# A nanobody on a helical face of the DC-UbP/UBTD2 N-terminal domain

The surface this nanobody covers is helical, with leucines and alanines set among polar and charged side chains. It belongs to a DC-UbP/UBTD2 N-terminal domain-containing protein from the CS clade. All structures and binding outcomes described here are computational estimates, and none has been measured.

Target sequence: MGCASSTPVEEGTTGSNPFDALPAKEKPTKQYARPKWKSQEPMTLSQLQKKREEFWDTQPHYGGDRNIWDALKAACEADQETAKLLIESAGIIVAAHDMTVCYDERGAKYELPKYVLSEPVNLAKDQ

Starting nanobody (VHH): QVQLQESGGGLVQPGGSLRLSCAASGSVLSSSHVGWYRQAPGKQREPVAISLSNGSTSYAEPVKGRFTISRDNAQNKVYLQMNSLKPEDTAVYYCWLRPLAGGPESWGQGTQVTVSS

In silico complex, binder last:
């Protein structure tokens, strides 16, 4: 016997400001969120970039399709709208909303560590 | 750095067609992702169509079924065929190139497309 979930009804505010010629509000649809994370040891941007390049250089040797890896790298380096188109172009299926788990159409799995997807919140400055 | 030059923009009535062309310097197209972006007045630049280096393509939702990106690697050109144009397609269209070998992405100067009755 399941409990009914309590779902609050929308808090209906029909506010439109007559001096704001803003377009109608759009609800969010599918988006590729980037993870928030903190590195155990503080790292600089240079160290992060070096770690990222090592990942991208080595992972295709262990499996997966090179074209998929190249598209994933481009998507990680792009803005969100461009990343969406790159992922769609490659036929990549994003299984986790934060892009950490992806599949190609043949079912091969591509796991992306958080450090290629976003900067850590404790990024240190280069000197 | 790759230089990009767009052409083919203009004024067209709703329902009409235009074909944009982008000439790239050098022989880099086959090793690059390419695409088209657009920017309407007062709006942020947005992607319209992307062609990966392997030829696979994707399109932004508002243009699917109406626009087609293609490329001619031998002539170093990228195209955007725009059919069934609507007033909301009015924008400056930019060619974009991202080399796989590294280096900065490149943008063209833009070509104006105006869809108006």
């Amino acid at each position: 016997m399941g409990c009914a979930s309590s779902t609050p009804v929308e808090e209906g505010t029909t506010g439109s400001n007559p001096f704001d010629a803003l377009p109608a509000k759009e609800k969010p649809t599918k988006q590729y969120a980037r993870p928030k994370w903190k590195s155990q040891e503080p790292m600089t941007l240079s160290q992060l970039q070096k770690k990222r390049e090592e990942f991208w250089d080595t992972q295709p040797h262990y499996g997966g399709d090179r074209n998929i890896w190249d598209a994933l790298k481009a998507a990680c380096e792009a803005d969100q709208e461009t990343a969406k188109l790159l992922i769609e172009s490659a036929g990549i299926i994003v299984a986790a909303h934060d892009m950490t788990v992806c599949y190609d159409e043949r079912g091969a799995k591509y796991e992306l560590p958080k450090y290629v997807l976003s900067e850590p919140v404790n990024l240190a400055k280069d000197q | 750095q790759v230089q990009l030059q767009e052409s083919g923009g203009g004024l067209v009535q709703p329902g009409g067609s235009l074909r944009l062309s982008c000439a790239a310097s050098g022989s880099v197209l086959s090793s690059s992702h390419v695409g088209w972006y657009r920017q309407a007045p007062g709006k942020q630049r947005e992607p319209v169509a992307i062609s990966l280096s392997n030829g696979s393509t994707s399109y932004a939702e508002p243009v699917k079924g109406r626009f087609t990106i293609s490329r001619d690697n031998a002539q170093n050109k990228v195209y955007l065929q725009m059919n069934s144009l609507k007033p909301e397609d009015t924008a400056v269209y930019y060619c974009w190139l991202r080399p796989l070998a590294g280096g900065p992405e490149s943008w063209g100067q833009g070509t104006q497309v105006t869809v108006s009755s």

Residues are numbered sequentially along each chain, not by an antibody scheme. In the starting model, the binder's CDR2 lies across the target's Thr82, Leu85, Leu86, Glu88, Ser89 and Ala90 and reaches Asn67. His33 of CDR1 also meets target Leu86, while Arg98 of CDR3 forms a salt bridge with target Glu77. From the framework, Tyr37 hydrogen-bonds to target Thr82, and Pro47 rests on target Glu81 and Leu85.

Each candidate is made from, and compared with, the best design so far, called the parent.

## The loops at the rim of the site

The first candidate changes serine 56 to glycine in CDR2, and the predicted effect is positive. Serine only grazes the target's Ser89, and glycine does the same, so the contacts do not explain the gain. Glycine may let the loop adopt a more comfortable backbone conformation. The swap is carried forward.

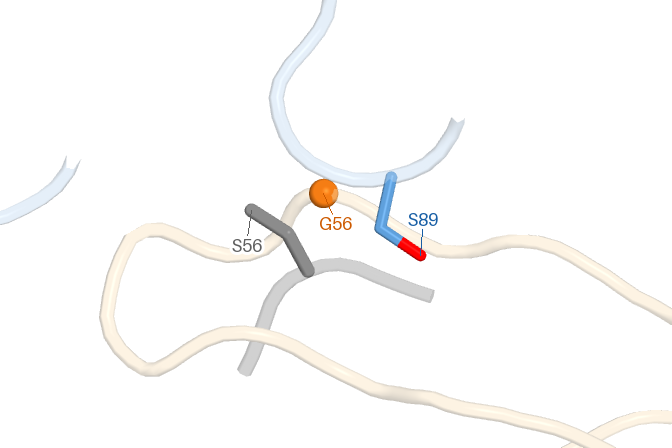
Serine 56 to glycine beside target Ser89, with the old side chain in gray, the new residue in orange and the target in blue. In every panel, a dashed line is a polar contact in that particular model; the text goes by what most predictions agree on, which may be fewer bonds.

Changing serine 53 to asparagine in CDR2, together with leucine 100 to valine in CDR3, is predicted to boost binding. Ser53 hydrogen-bonds to the target's Asn67, whereas its replacement has no lasting contact, and Val100 sits against target Asp70 as leucine does. Nothing here accounts for the improvement, and neither swap can be credited alone. Both enter the parent.

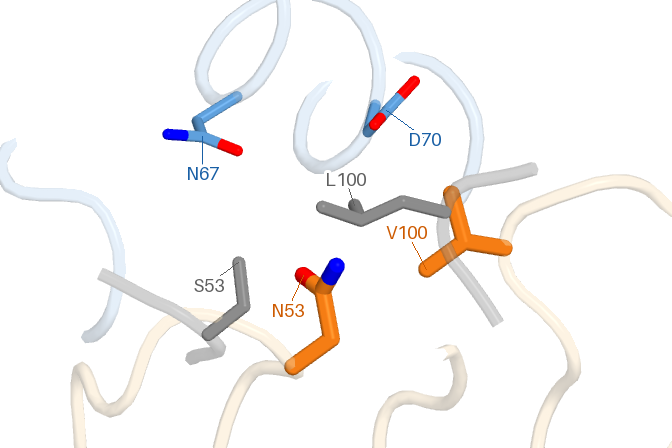
Serine 53 to asparagine and leucine 100 to valine, with target Asn67 and Asp70.

With serine 31 to arginine in CDR1, the prediction is essentially unchanged. Neither side chain holds a contact with the target, so the added length and charge probably face solvent. The parent keeps serine.

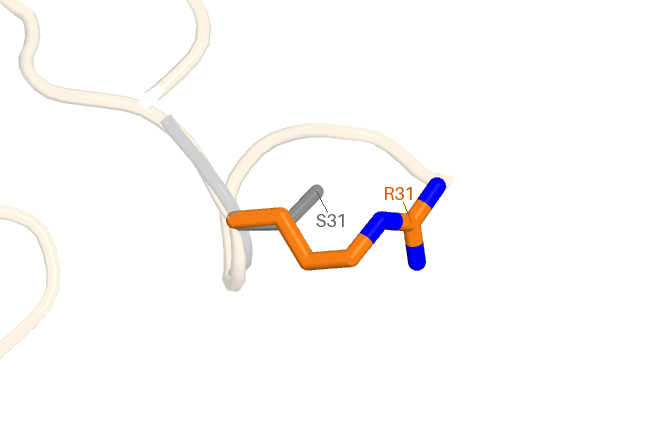
Serine 31 to arginine, with no target residue near enough to be drawn.

## CDR2 across Leu85, Leu86 and Ser89

Isoleucine 50 to serine, in CDR2, comes out far behind in the prediction. The parent's isoleucine nestles against the target's Leu85 and Leu86, and the candidate cannot be placed on the target with confidence. A small polar side chain presumably leaves these leucines without the hydrocarbon partner that shields them from water. Isoleucine stays.

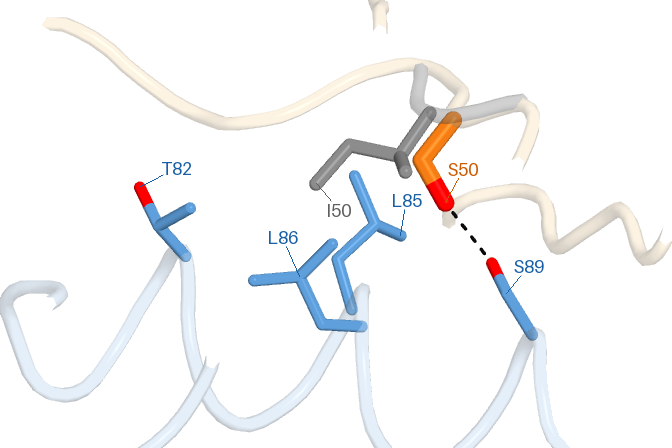
Serine in place of isoleucine 50, with target Thr82, Leu85, Leu86 and Ser89.

The next candidate pairs serine 58 to glutamate in CDR2 with valine 100 to asparagine in CDR3, and the predicted effect is strongly negative. In the parent, Ser58 fits against the target's Leu85, Glu88 and Ser89. It hydrogen-bonds to the Leu85 backbone, and to Ser89 through both side chain and backbone, while Val100 touches target Asp70. No reliable binding geometry emerges for the candidate. A long acid near Glu88 is a plausible cause, although the swap at 100 may contribute. Both are discarded.

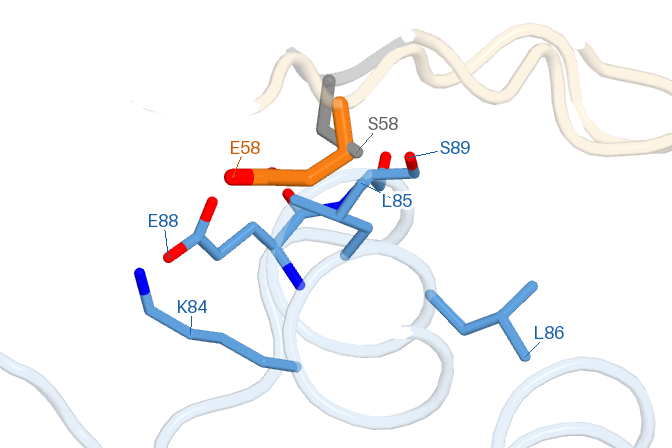
Serine 58 to glutamate, with the variant laid onto the earlier design's pose near target Lys84, Leu85, Leu86, Glu88 and Ser89.

Serine 58 to valine, made alone, is predicted to diminish binding sharply. Again the model settles on no dependable pose. Valine adds no charge, but it lacks the hydroxyl that bonds to the target and branches close to the backbone, and either feature could disrupt serine's close fit. The parent is retained.

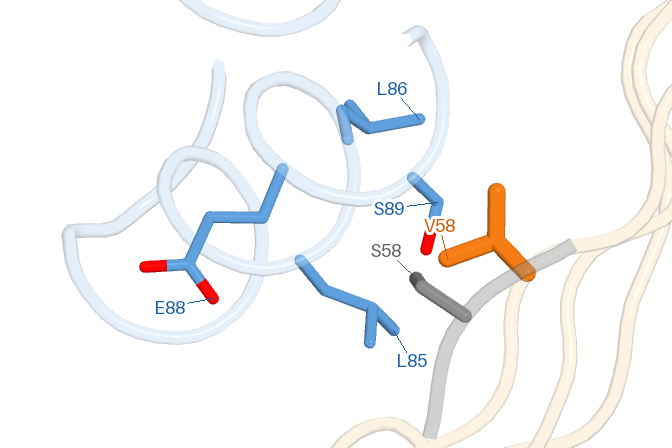
Serine 58 to valine, with target Leu85, Leu86, Glu88 and Ser89.

Two CDR2 swaps, leucine 52 to isoleucine and asparagine 54 to tyrosine, leave the candidate about level with the parent in the prediction. Isoleucine covers the target's Ser89 and Ala90 just as leucine does. Tyrosine preserves the contact with target Asn67 and adds a hydrogen bond to its backbone, and the backbone of binder Ile50 gains one to target Ser89. These additions bring no evident net benefit, and neither swap is kept.

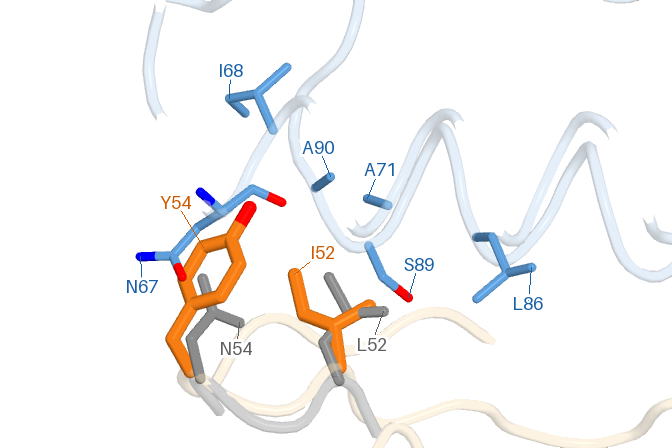
Leucine 52 to isoleucine and asparagine 54 to tyrosine, with target Asn67, Ile68, Ala71, Leu86, Ser89 and Ala90.

For isoleucine 50 to glycine combined with leucine 52 to glutamate, the predicted effect is large and negative. The parent's side chains together cover the target's Leu85, Leu86, Ser89 and Ala90, whereas the candidate's placement is uncertain. Glycine likely leaves a cavity, and glutamate brings charge to a mostly nonpolar surface, though their shares of the loss cannot be separated. The pair is dropped.

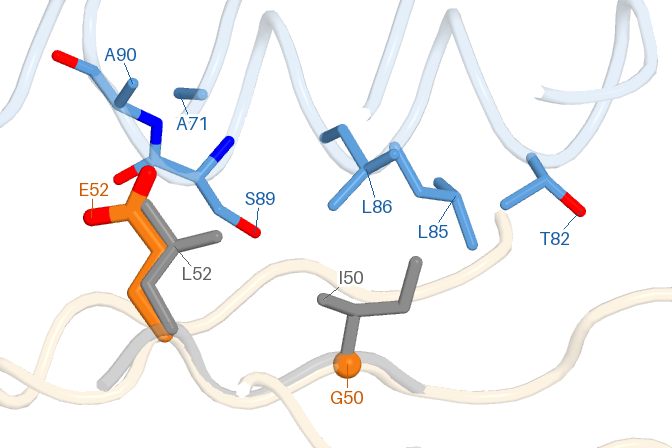
Isoleucine 50 to glycine and leucine 52 to glutamate, laid onto the earlier design's pose near target Ala71, Thr82, Leu85, Leu86, Ser89 and Ala90.

Isoleucine 50 to tryptophan falls well behind in the prediction. The packing against the target's Leu85 and Leu86 gives way to a complex that cannot be modelled with confidence. Hydrophobicity alone is apparently insufficient, since the broad, rigid indole is probably too large for the space isoleucine fills. The parent is unchanged.

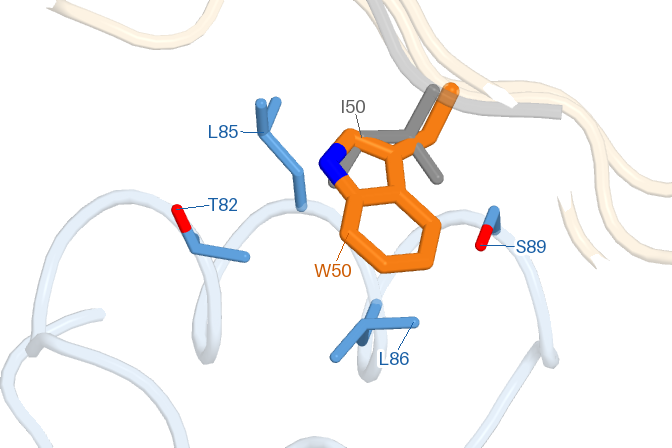
Tryptophan in place of isoleucine 50, with target Thr82, Leu85, Leu86 and Ser89.

Serine 31 to glycine in CDR1, with proline 99 to arginine in CDR3, is predicted to diminish binding. Position 31 stays clear of the target in both designs. Pro99 has no persistent contact either, and arginine merely brushes target Asp70, while binder Asn53 picks up a hydrogen bond to target Asn67. The contacts do not explain the decline, but losing a proline and adding a glycine could loosen the loops. Neither swap is adopted.

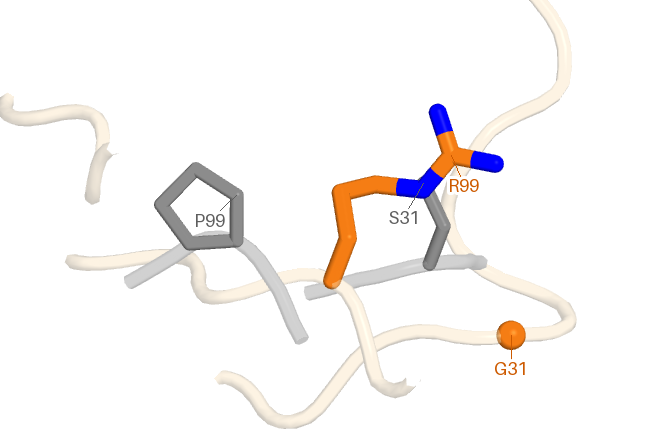
Serine 31 to glycine and proline 99 to arginine, with no target residue close enough to appear.

A candidate carrying isoleucine 50 to asparagine comes out far behind in the prediction. Asparagine only skims the target's Leu85, Leu86 and Ser89, and binder Ser58 loses its packing on Leu85. New contacts from binder Asn53 to target Asn67 and from binder Trp96 to target Leu86 do not compensate. The amide is close to isoleucine in size, which suggests that nonpolar character and shape matter as well as volume. Ile50 remains.

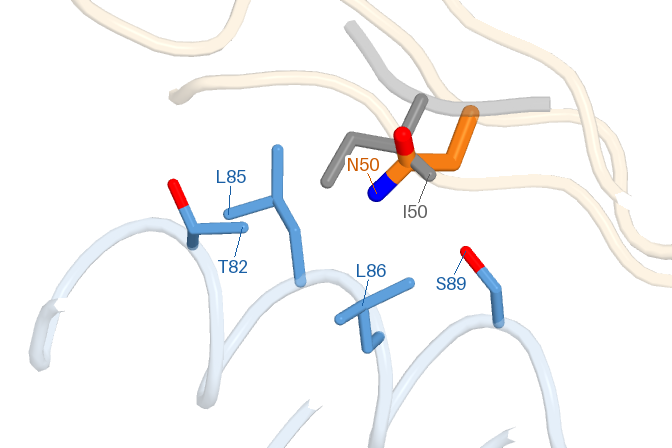
Asparagine in place of isoleucine 50, with target Thr82, Leu85, Leu86 and Ser89.

Serine 58 to threonine has a strongly negative predicted effect. Threonine still lies against the target's Leu85 and Ser89, but serine's hydrogen bonds and its contact with Glu88 disappear. Because threonine also has a hydroxyl, the likely problem is its extra methyl group, which may keep the residue from approaching the helix at the necessary angle. This fits the result with the similarly branched valine, and serine is kept.

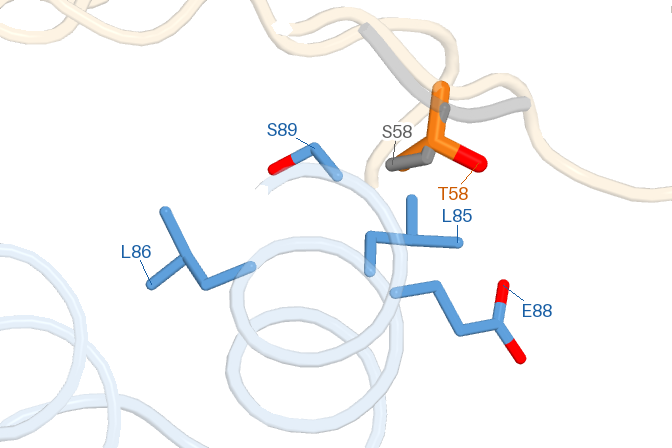
Serine 58 to threonine, with target Leu85, Leu86, Glu88 and Ser89.

Serine 58 to glutamate, now joined by arginine 98 to methionine in CDR3, is predicted to diminish binding greatly. Glutamate touches the same target residues as serine, but loses the hydrogen bonds and brings its negative charge close to Glu88. Methionine maintains contact with target Ala74 and removes a positive charge near target Lys73, yet gives up the salt bridge to Glu77. Either swap could be costly, and both are set aside.

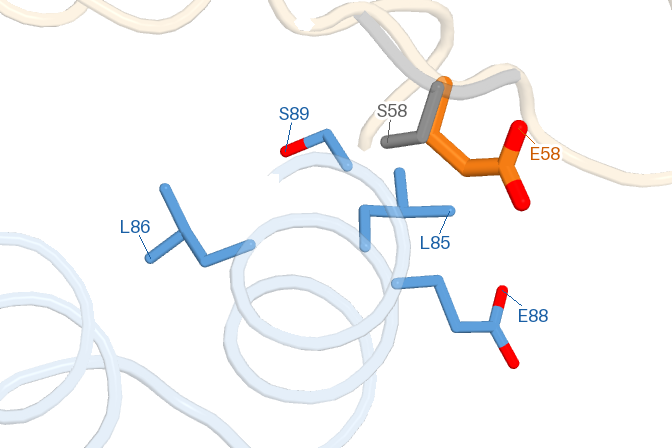
Serine 58 to glutamate, with target Leu85, Leu86, Glu88 and Ser89.

The neighboring CDR2 swaps serine 58 to asparagine and tyrosine 59 to serine come out behind in the prediction. Asparagine rests on the target's Leu85 and Ser89 and hydrogen-bonds to Glu88, but it does not reproduce serine's bonds to Leu85 and Ser89. Tyr59 has only glancing contact with target Leu85 and Glu88, and its replacement just reaches Leu85. The altered bonding at 58 is the likelier cause, though it is not isolated. The parent stands.

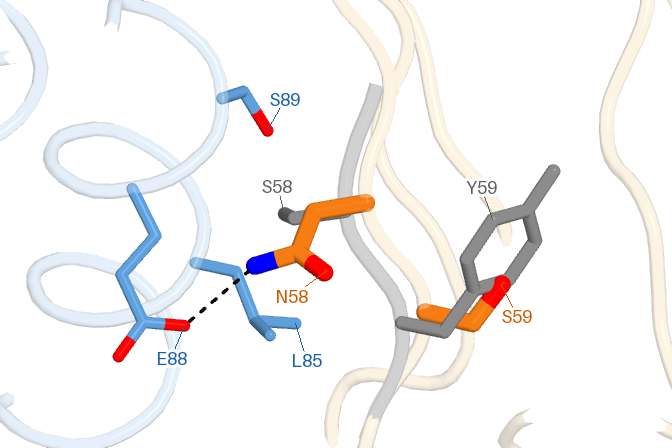
Serine 58 to asparagine and tyrosine 59 to serine, with the old binder laid onto the new pose near target Leu85, Glu88 and Ser89.

## The surface from Asp70 to Glu77 and its border with Leu86

Leucine 52 to valine in CDR2, together with arginine 98 to tyrosine in CDR3, comes out ahead in the prediction. Valine keeps leucine's contacts with the target's Ser89 and Ala90 and also meets Leu86. Arginine's salt bridge to target Glu77 comes with a nearby like charge, target Lys73. Neutral tyrosine avoids that repulsion, lies against Ala74 and Glu77, and hydrogen-bonds to Glu77.

Binder His33 also gains contact with target Asp70 and Ala71, including a hydrogen bond to the Asp70 backbone. The nanobody may be seating more closely, although the credit cannot be assigned to either swap. Both pass into the new parent.

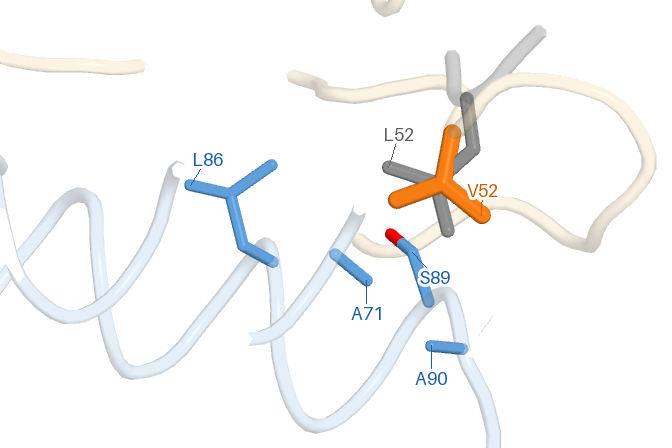
Leucine 52 to valine, with target Ala71, Leu86, Ser89 and Ala90.

For histidine 33 to arginine in CDR1, the predicted effect is strongly negative. Arginine preserves the hydrogen bond to the target's Asp70 backbone but loses histidine's packing against Asp70, Ala71 and Leu86. Elsewhere, binder Ile50 loses its contact with target Thr82 and its backbone bond to Ser89, and binder Val52 parts from Leu86. Binder Lys64 also comes near the like-charged Lys84 of the target. The long side chain seems to shift a binder that the compact ring lets sit snugly, and histidine is retained.

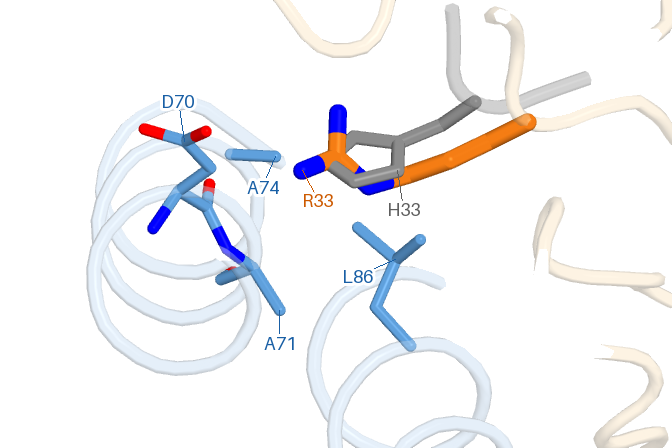
Histidine 33 to arginine, with target Asp70, Ala71, Ala74 and Leu86.

## The CDR2 strands beside Leu85

Isoleucine 50 to glutamine with tyrosine 59 to phenylalanine lands far behind in the prediction. In this parent, Ile50 contacts the target's Thr82, Leu85 and Leu86 and bonds to Ser89 through its backbone, while Tyr59 scarcely reaches Leu85. The candidate yields no trustworthy pose. Given the earlier results with serine and asparagine, another polar side chain at 50 is the more probable cause. Neither swap is carried forward.

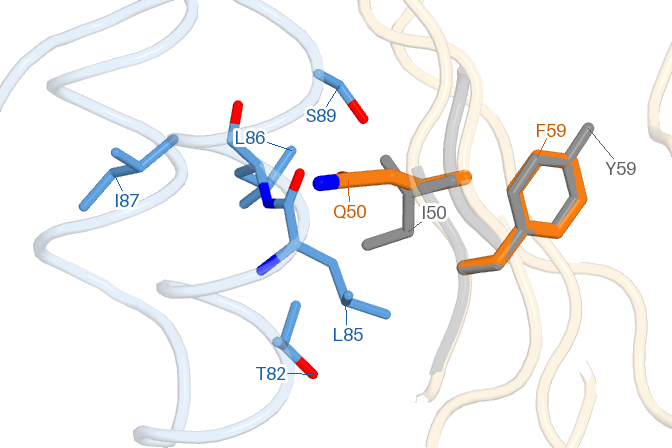
Isoleucine 50 to glutamine and tyrosine 59 to phenylalanine, laid onto the earlier design's pose near target Thr82, Leu85, Leu86, Ile87 and Ser89.

Serine 58 to aspartate with tyrosine 59 to tryptophan is predicted to diminish binding. Aspartate retains the packing on the target's Leu85, Glu88 and Ser89 and the backbone bond to Ser89. However, it loses serine's side-chain hydrogen bonds and places a negative charge beside Glu88. Tryptophan, like tyrosine, makes only marginal contact with Leu85. This points toward position 58 without proving it, and the parent is kept.

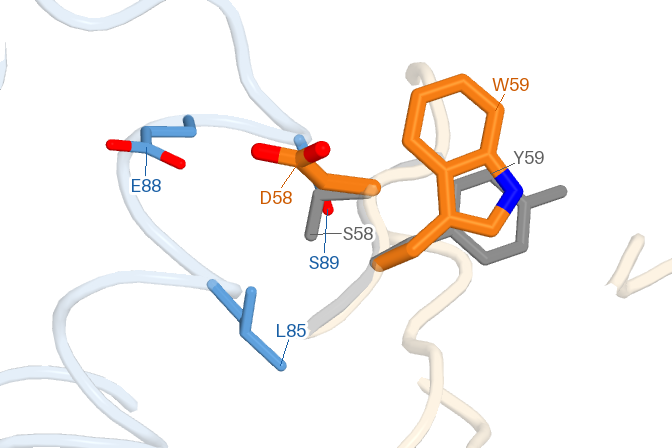
Serine 58 to aspartate and tyrosine 59 to tryptophan, with the old binder laid onto the new pose near target Leu85, Glu88 and Ser89.

## The interface as a whole

The best design overall carries leucine 52 to valine, serine 53 to asparagine, serine 56 to glycine, arginine 98 to tyrosine and leucine 100 to valine. It comes out far ahead of the starting nanobody in the prediction, and its interface is modelled with confidence.

Final sequence: QVQLQESGGGLVQPGGSLRLSCAASGSVLSSSHVGWYRQAPGKQREPVAISVNNGGTSYAEPVKGRFTISRDNAQNKVYLQMNSLKPEDTAVYYCWLYPVAGGPESWGQGTQVTVSS

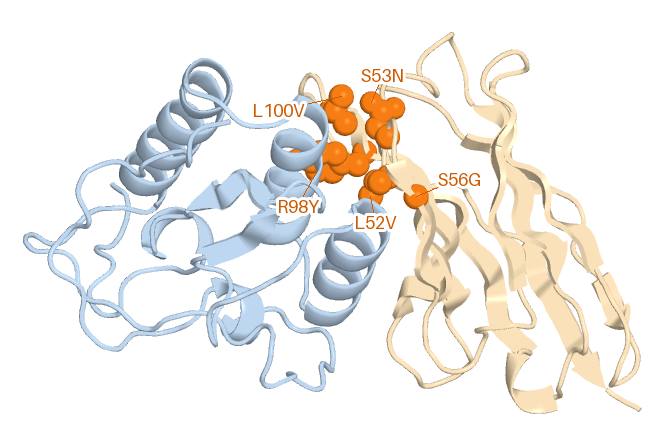
The whole final complex, with the target in pale blue, the binder in pale orange and the side chains that differ from the start as orange spheres.

The predictions favor a binder that covers the target's Leu85 and Leu86 with closely fitted side chains. Position 50 calls for a medium-sized aliphatic residue, isoleucine, and position 33 for histidine's compact ring. Val52 and Trp96 complete the cover of Leu86, supported by framework Pro47 at Leu85 and Tyr37 at Thr82. At 58, the preference is for a small, unbranched hydroxyl side chain that can bond to the target's Leu85 backbone and Ser89. Gly56 adds a backbone-to-backbone hydrogen bond with Ser89 in the final model.

On the more charged flank, the favored design has a neutral, hydrogen-bonding tyrosine at 98 against the target's Ala74 and Glu77, with Val100 at Asp70 and Asn54 at Asn67. The evidence for Val52, Asn53, Tyr98 and Val100 comes only from paired swaps. The predictions argue against small, polar or very bulky residues at 50, against arginine at 33, and against branched side chains at 58 or acidic ones there beside the target's Glu88.